Biochemist: The target is a DUF2835 family protein from Gammaproteobacteria, possibly one domain of it: MNKFYYFRMNVTYQAFLSHYSGAASTVLVVTEQGLKLQLPASRFRSFLTQLGVKGRFRLTIDQNNRFLNLEQVG

The starting antibody Fv is: VH: QVQLVQSGAEVKKPGSSVKVSCKASGGTFSNYVISWVRQAPGQGLEWMGGILALDGETNYAQKFQGRVTITADESTSTAYMELSSLRSEDTAVYYCARELGDGGSFAFWGQGTLVTVSS VL: DIVMTQSPDSLAVSLGERATINCKSSQSLSLSDKGLKLLAWYQQKPGQPPKLLIYWGSTRASGVPDRFSGSGSGTDFTLTISSLQAEDVAVYYCQQYQVRRLTFGQGTKVEIK

Predicted structure:
Amino acid sequence: MNKFYYFRMNVTYQAFLSHYSGAASTVLVVTEQGLKLQLPASRFRSFLTQLGVKGRFRLTIDQNNRFLNLEQVG
Amino acid sequence: QVQLVQSGAEVKKPGSSVKVSCKASGGTFSNYVISWVRQAPGQGLEWMGGILALDGETNYAQKFQGRVTITADESTSTAYMELSSLRSEDTAVYYCARELGDGGSFAFWGQGTLVTVSS
Amino acid sequence: DIVMTQSPDSLAVSLGERATINCKSSQSLSLSDKGLKLLAWYQQKPGQPPKLLIYWGSTRASGVPDRFSGSGSGTDFTLTISSLQAEDVAVYYCQQYQVRRLTFGQGTKVEIK
């Protein structure tokens, strides 16, 4: 069965460009349940607005802990 | 598909204000910046500012700071641009545009609203 | 604010020939080591809103013909139309999004010679 994790992002535009734009860059997120996850920063590029990466996100992982999807839900 | 529909043309007198609306449909509204870009007759494109409806954050071009107010209403998926203290130089077509989601290019544009400022 | 300067202001090109438009920024428009550039190109025909052609410096937007290509890095960028068609007569604008205050170039008018 798929697993769902929810977390919030509030990263400014310049912070994202400066710290999270590289090919090997990762971002540490803390889920709403308190789990710390390290995700490739590249997964957030399509959510980069002119005002940063902001909102509530849902991470979908399969039963083998493989990445399936990342969606902005709020 | 994303569509942006703007309010109709306006004729204004110097010193007054104008408020243009931009209704979005066919996609998520709150997660993308809606910007306003104007074009005076025979001139180039000029970015005025934008808003992220999700948290209400705005950003304005220096030239328009203090004269422009950009707002958004999530419940109607509508952004507004109000420009005050109008001068004849403000005669232009005003476009709303929604970003692509790539950091700031504009993939979706409204049809434009002609604002004419004349005495 | 980042100043965007296009050259030439206008050009006339024969049908089927190459058109080249340059855009220079006052600051670097690079996004890290991936080669993505925070620069877009637009086409605008009379009476119409602008149409996005290129984003990230060189990525073609959906539905844009292969004859349009973007190149360049740092402060120097180029839009190339490899074989000019009649429907390509328009004004072309570059736009930076490296910083929060967005700016456009002044435009380049492309005509048939």
């Amino acid at each position: 069965m798929n697993k769902f994790y929810y977390f919030r992002m509030n990263v400014t535009y310049q912070a994202f460009l400066s710290h999270y734009s590289g090919a090997a860059s990762t971002v540490l997120v803390v889920t709403e349940q308190g789990l710390k996850l390290q995700l490739p920063a590249s997964r957030f590029r399509s959510f980069l607005t002119q005002l940063g990466v902001k909102g509530r996100f849902r991470l979908t992982i399969d039963q083998n802990n493989r990445f399936l999807n990342l969606e902005q839900v709020g | 598909q994303v569509q942006l529909v703007q309010s109709g043309a306006e004729v204004k007198k110097p010193g007054s204000s104008v408020k243009v609306s931009c209704k979005a449909s066919g996609g998520t509204f709150s997660n993308y910046v809606i910007s306003w870009v104007r074009q005076a007759p025979g001139q180039g494109l000029e970015w005025m500012g934008g808003i992220l409806a999700l948290d209400g954050e705005t950003n304005y071009a220096q030239k328009f700071q203090g004269r422009v107010t950009i707002t958004a209403d999530e419940s109607t998926s509508t952004a507004y641009m109000e420009l005050s203290s109008l001068r004849s130089e403000d005669t232009a077509v005003y476009y709303c545009a929604r970003e692509l989601g790539d950091g700031g290019s504009f993939a979706f544009w409204g049809q434009g609203t002609l604002v004419t400022v004349s005495s | 604010d980042i100043v965007m300067t296009q050259s030439p202001d206008s050009l006339a090109v024969s049908l089927g020939e190459r058109a080249t438009i340059n855009c220079k920024s006052s600051q670097s428009l690079s996004l890290s080591d991936k080669g993505l550039k925070l620069l877009a190109w637009y086409q605008q025909k009379p009476g119409q809103p602008p149409k996005l052609l290129i984003y990230w410096g060189s990525t073609r937007a959906s539905g844009v013909p292969d004859r349009f290509s973007g190149s360049g890095s740092g402060t120097d960028f180029t839009l190339t139309i490899s074989s000019l068609q009649a429907e390509d007569v328009a004004v072309y604008y570059c736009q930076q999004y490296q910083v929060r205050r967005l700016t456009f170039g002044q435009g380049t008018k492309v005509e048939i010679k």

Structural biologist: All structures here are predicted, and every verdict on binding is computed from them rather than measured.

Biochemist: Numbering sequentially along the heavy (H:) and light (L:) chains, how does H:Asp55→Asn with H:Gly103→Glu and L:Tyr97→Arg stack up against the starting design?

Structural biologist: Far behind in predicted binding. H:Asn55 lacks the aspartate's salt bridge to target Lys54, and H:Glu103 loses the glycine's backbone hydrogen bonds to target Tyr13 and Leu48. L:Arg97 keeps its backbone bond to Tyr13. The heavy-chain losses look responsible, though the mutations aren't separated.

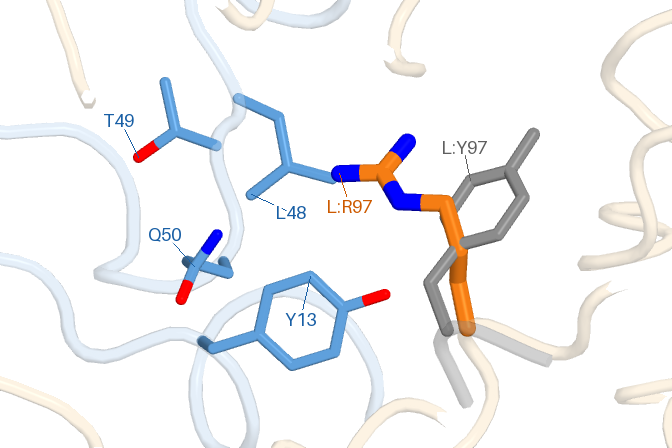
L:Tyr97→Arg near target Tyr13 and Gln50, with the old side chain gray, the new one orange and target residues blue. In every panel, a dashed line is a polar contact in that particular model; some don't hold up in repeat predictions, and the text doesn't count them.

Biochemist: Does H:Glu57→Gly outperform the running best, still the starting design?

Structural biologist: No, it is predicted to underperform badly. This CDR-H2 glutamate packs against target Leu51 and forms a salt bridge with Lys54. Glycine can do neither, which may be why no reliable complex emerges.

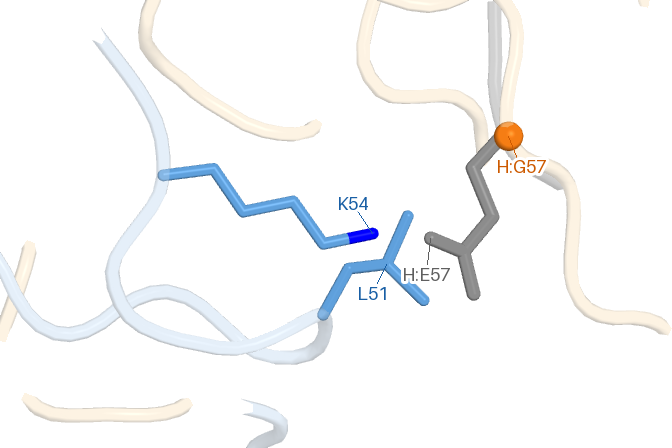
H:Glu57→Gly beside target Leu51 and Lys54.

Biochemist: With L:Leu102→Tyr, would the complex be more or less stable?

Structural biologist: Less stable, as modelled. The CDR-L3 tyrosine retains leucine's packing on target Gln50 and adds a hydrogen bond to its backbone. Despite other gains nearby, H:Asn31 loses its hydrogen bond to target Gln72 and H:Leu54 leaves target Lys54. The larger ring may shift the whole fit.

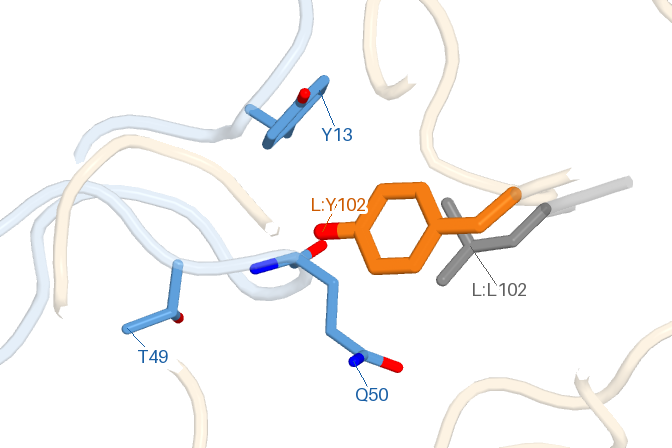
L:Leu102→Tyr near target Tyr13, Thr49 and Gln50.

Biochemist: Would H:Ser35→Phe, L:Leu38→Phe and L:Val99→Ile together raise or lower binding?

Structural biologist: Lower it sharply, the prediction says, with no dependable binding position. Originally L:Leu38 rests on target Leu17, while H:Ser35 and L:Val99 just brush target Gln50 and Gln14, respectively. All three grow, so crowding is plausible, but I can't single one out.

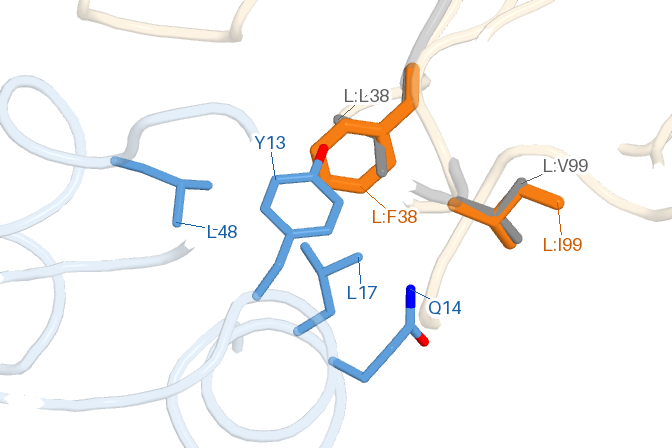
L:Leu38→Phe and L:Val99→Ile, overlaid on the earlier pose near target Gln14 and Leu17.

Biochemist: Where does H:Gly103→Trp with L:Lys34→Asp and L:Arg100→Leu stand?

Structural biologist: Far behind, by prediction, and without a trustworthy pose. L:Lys34 touches target Ala23 and lies near the like-charged Arg45, so aspartate seems reasonable, and L:Arg100 makes only glancing contacts. I suspect the tryptophan, placed where CDR-H3 bonds to target Tyr13 and Leu48, but it isn't isolated.

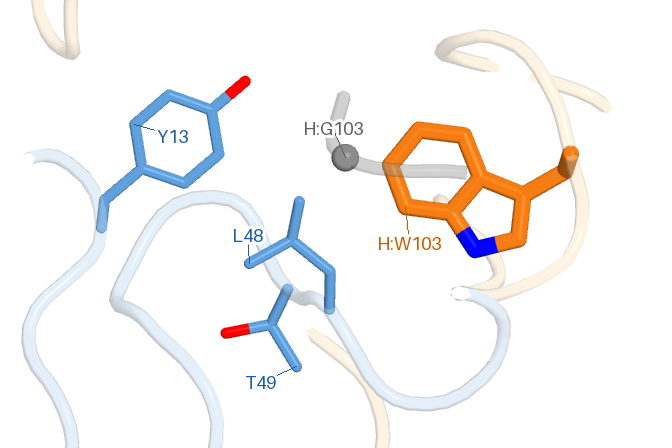
H:Gly103→Trp, overlaid on the earlier pose beside target Tyr13, Leu48 and Thr49.

Biochemist: Does H:Gly103→Thr alone beat the running best?

Structural biologist: No, its predicted binding is far worse, and no convincing complex forms. Even this modest side chain suffices. Glycine probably allows the close approach, or the loop shape, needed for the backbone bonds to target Tyr13 and Leu48. That fits the glutamate and tryptophan variants too.

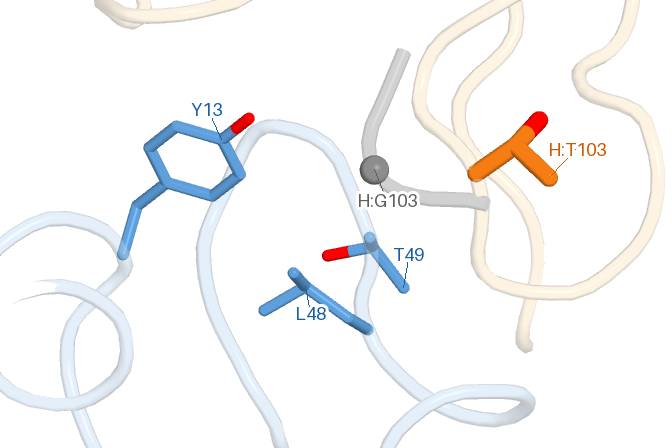
H:Gly103→Thr, overlaid on the earlier pose beside target Tyr13, Leu48 and Thr49.

Biochemist: What would L:Tyr97→Phe do to the stability of the complex?

Structural biologist: It is modelled as about equally stable, so tyrosine stays. This CDR-L3 residue bonds to target Tyr13 through its backbone either way, suggesting the hydroxyl is dispensable. L:Leu31 and L:Leu36 pick up contact with target Tyr20, to no evident benefit.

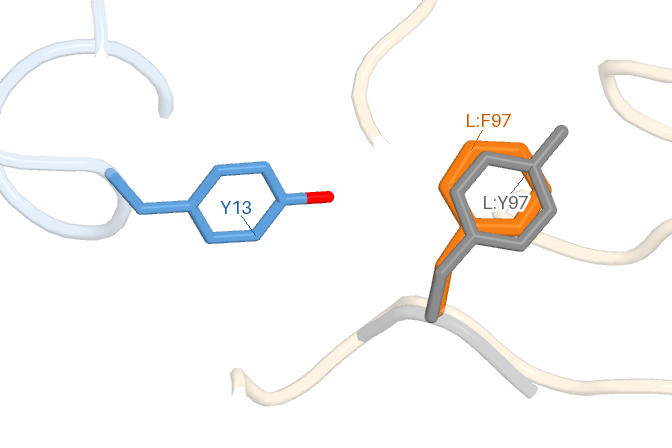
L:Tyr97→Phe beside target Tyr13.

Biochemist: Should H:Asn31→Phe raise or lower binding?

Structural biologist: Raise it, by prediction, and this variant becomes the running best. The CDR-H1 asparagine contacts and hydrogen-bonds to target Gln72. Phenylalanine gives up that bond but lies across Gln72, Val73 and Gly74. Covering more of this strand apparently outweighs one polar interaction.

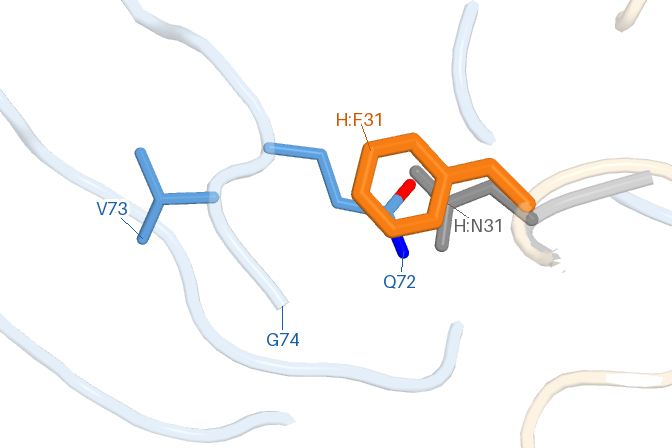
H:Asn31→Phe beside target Gln72, Val73 and Gly74.

Biochemist: With H:Phe31 carried forward, how does H:Ala53→Pro compare?

Structural biologist: Roughly level in predicted binding, so it isn't kept. Neither residue makes lasting contact with the target, and CDR-H2 seems to tolerate proline here.

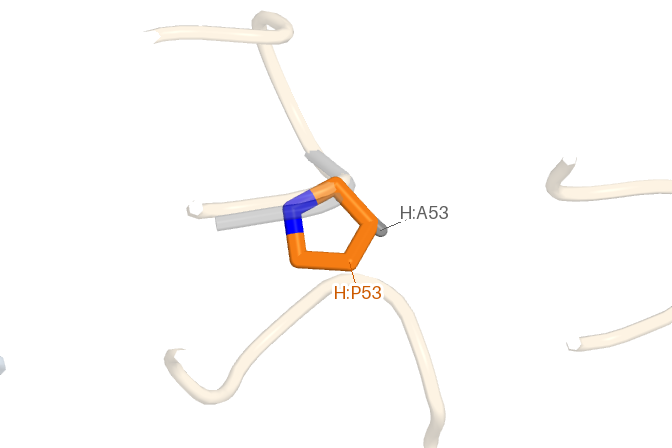
H:Ala53→Pro, with no target residue close enough to be drawn.

Biochemist: Does H:Glu57→Gly outperform the running best on this background?

Structural biologist: No, it is predicted to underperform. This time there is a pose to inspect: the salt bridge to target Lys54 is gone, and glycine only grazes Leu51. Both backgrounds point to the glutamate's side chain as useful.

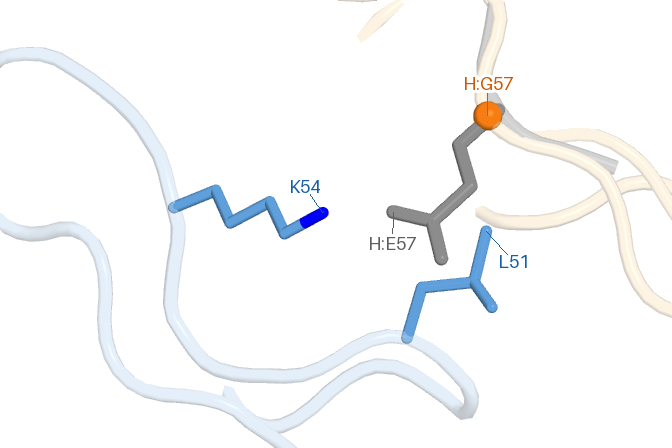
H:Glu57→Gly near target Leu51 and Lys54.

Biochemist: Would H:Gly104→Asn make the complex more or less stable?

Structural biologist: Less stable, in the model. Glycine scarcely reaches target Gln50, whereas asparagine packs and hydrogen-bonds with both Tyr13 and Gln50, and H:Asp102 gains a salt bridge to target Arg45. However, H:Gly103 loses its bond to Tyr13, H:Phe31 slips off target Val73, and H:Leu54 off Gly74. The gains may come at the expense of the wider fit.

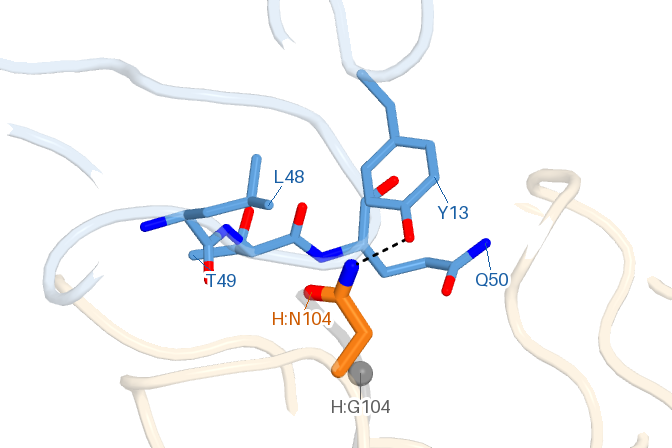
H:Gly104→Asn among target Tyr13, Leu48, Thr49 and Gln50.

Biochemist: Is L:Arg100→Ser expected to raise or lower binding?

Structural biologist: Neither; predicted binding is about unchanged, and arginine stays. It only skims target Gln50 and Leu51, as serine does Tyr13 and Gln50. L:Asp33 gains contacts with target Ser21 and Gly22, while H:Asn59 loses Leu51, perhaps an even trade.

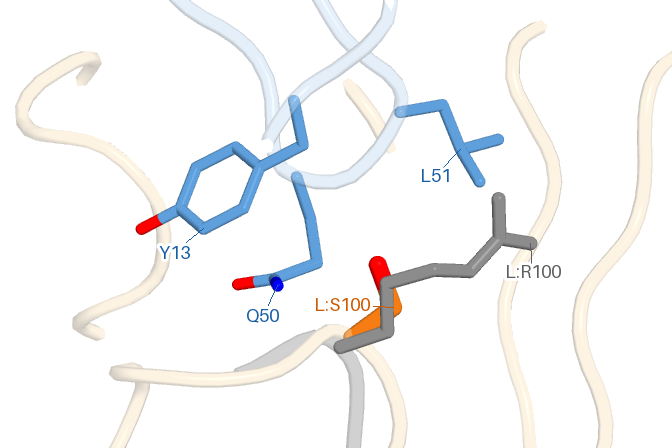
L:Arg100→Ser near target Tyr13, Gln50 and Leu51.

Biochemist: How does H:Val33→Ala with H:Glu57→Gly and L:Leu38→Phe measure up?

Structural biologist: Far behind in the prediction, with no reliable docking. In the running best, H:Val33 and H:Glu57 both contact target Leu51, and L:Leu38 contacts Leu17. Removing the glutamate is already unfavorable alone, so this says little about the other two.

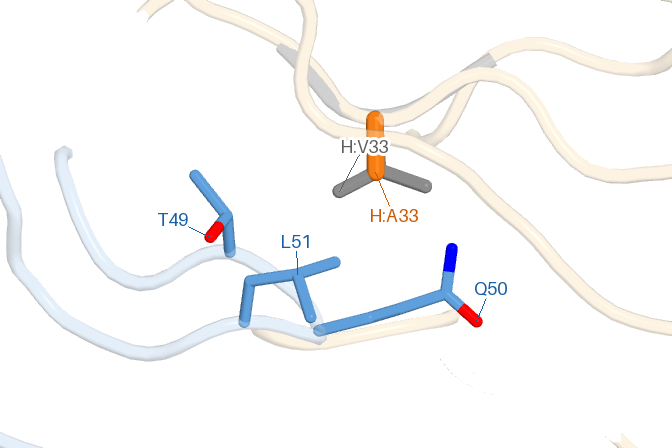
H:Val33→Ala beside target Thr49, Gln50 and Leu51.

Biochemist: Do H:Ile51→Pro, H:Leu52→Ser and L:Leu102→Gly together outperform the running best?

Structural biologist: No, they are predicted to fall far short, with no credible pose. The mutations remove the leucines that pack on target Lys54 and Gln50. H:Ile51 hardly meets target Leu51, but proline there could distort the start of CDR-H2. Any of these might contribute.

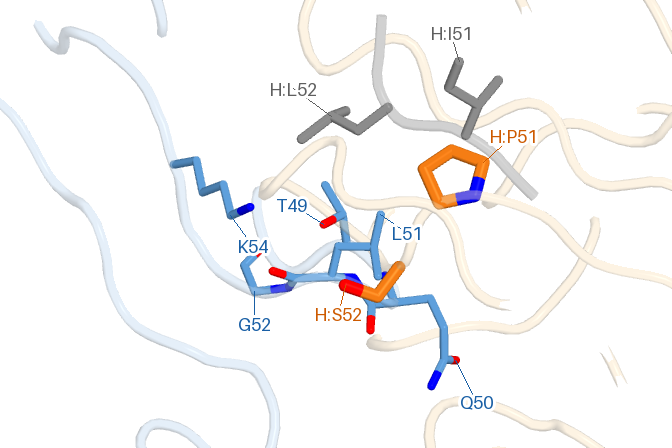
H:Leu52→Ser and H:Ile51→Pro, overlaid on the earlier pose near target Gln50, Leu51 and Lys54.

Biochemist: With H:Val33→Ala, H:Gly104→Pro and L:Val99→Ser, is the complex more or less stable?

Structural biologist: Much more stable, as predicted, and all three join the running best. H:Ala33 packs on target Gln50, where valine lay against Leu51. H:Pro104 contacts target Tyr13 and Gln50, which glycine hardly did. L:Ser99 gives up valine's backbone bond to Gln50 and only brushes Tyr13 and Gln14. Meanwhile H:Ser35 gains a hydrogen bond to Gln50, and H:Leu52 reaches Leu51.

Proline may stiffen CDR-H3 while alanine makes room, but the credit belongs to the trio. H:Gly103 loses its Tyr13 bond here too, so that loss alone can't explain the H:Asn104 result. Its bond to Leu48 remains.

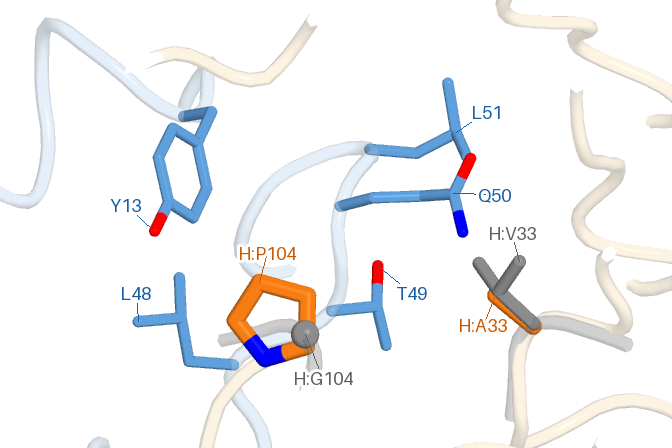
H:Val33→Ala and H:Gly104→Pro near target Tyr13, Gln50 and Leu51.

Biochemist: From there, would H:Phe31→Tyr, H:Ser35→Asn and L:Ser32→Gly raise or lower binding?

Structural biologist: Neither, by prediction, so they aren't adopted. H:Tyr31 still covers target Gln72 and Gly74, trading the Val73 contact for a hydrogen bond to Gly74's backbone. H:Asn35 bonds to target Gln50 as serine does, and L:32 stays marginal to target Ser21. The main roles appear preserved.

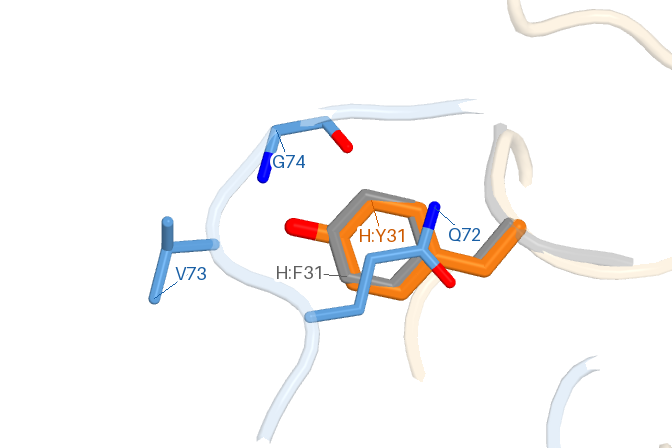
H:Phe31→Tyr beside target Gln72, Val73 and Gly74.

Biochemist: Which design is best overall?

Structural biologist: The one carrying H:Asn31→Phe, H:Val33→Ala, H:Gly104→Pro and L:Val99→Ser. It has a confidently modelled interface and is predicted to bind far better than the start: VH: QVQLVQSGAEVKKPGSSVKVSCKASGGTFSFYAISWVRQAPGQGLEWMGGILALDGETNYAQKFQGRVTITADESTSTAYMELSSLRSEDTAVYYCARELGDGPSFAFWGQGTLVTVSS VL: DIVMTQSPDSLAVSLGERATINCKSSQSLSLSDKGLKLLAWYQQKPGQPPKLLIYWGSTRASGVPDRFSGSGSGTDFTLTISSLQAEDVAVYYCQQYQSRRLTFGQGTKVEIK

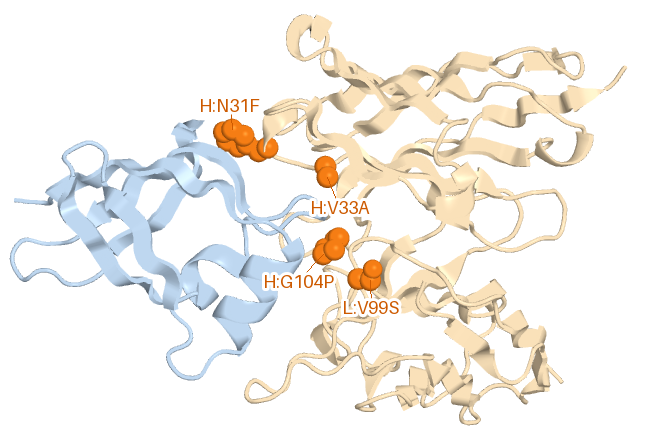
The final complex, with the target pale blue, the binder pale orange and side chains that differ from the start as orange spheres.

Biochemist: What does this target want from a binder?

Structural biologist: The predictions favor a close fit around target Tyr13 and the Leu48–Leu51 loop. That means glycine at H:103, bonded to Leu48's backbone, and, as a set, alanine at H:33, proline at H:104 and serine at L:99. Target Gln50 takes hydrogen bonds from H:Glu99, H:Asn59 and a small polar residue at H:35.

They also favor an aromatic ring at H:31 over target Gln72–Gly74, and acidic side chains at Lys54, with better evidence for H:Glu57 than H:Asp55. In the final model, H:Leu52 covers target Leu51 and Lys54, L:Leu31 and L:Leu38 cover Leu17, and H:Asp102 pairs with Arg45, though none is changed alone.

Avoid side chains at H:103, glycine at H:57, asparagine at H:104 and tyrosine at L:102. Those last two add hydrogen bonds yet lower predicted binding, so judge each new contact by what happens across the whole interface.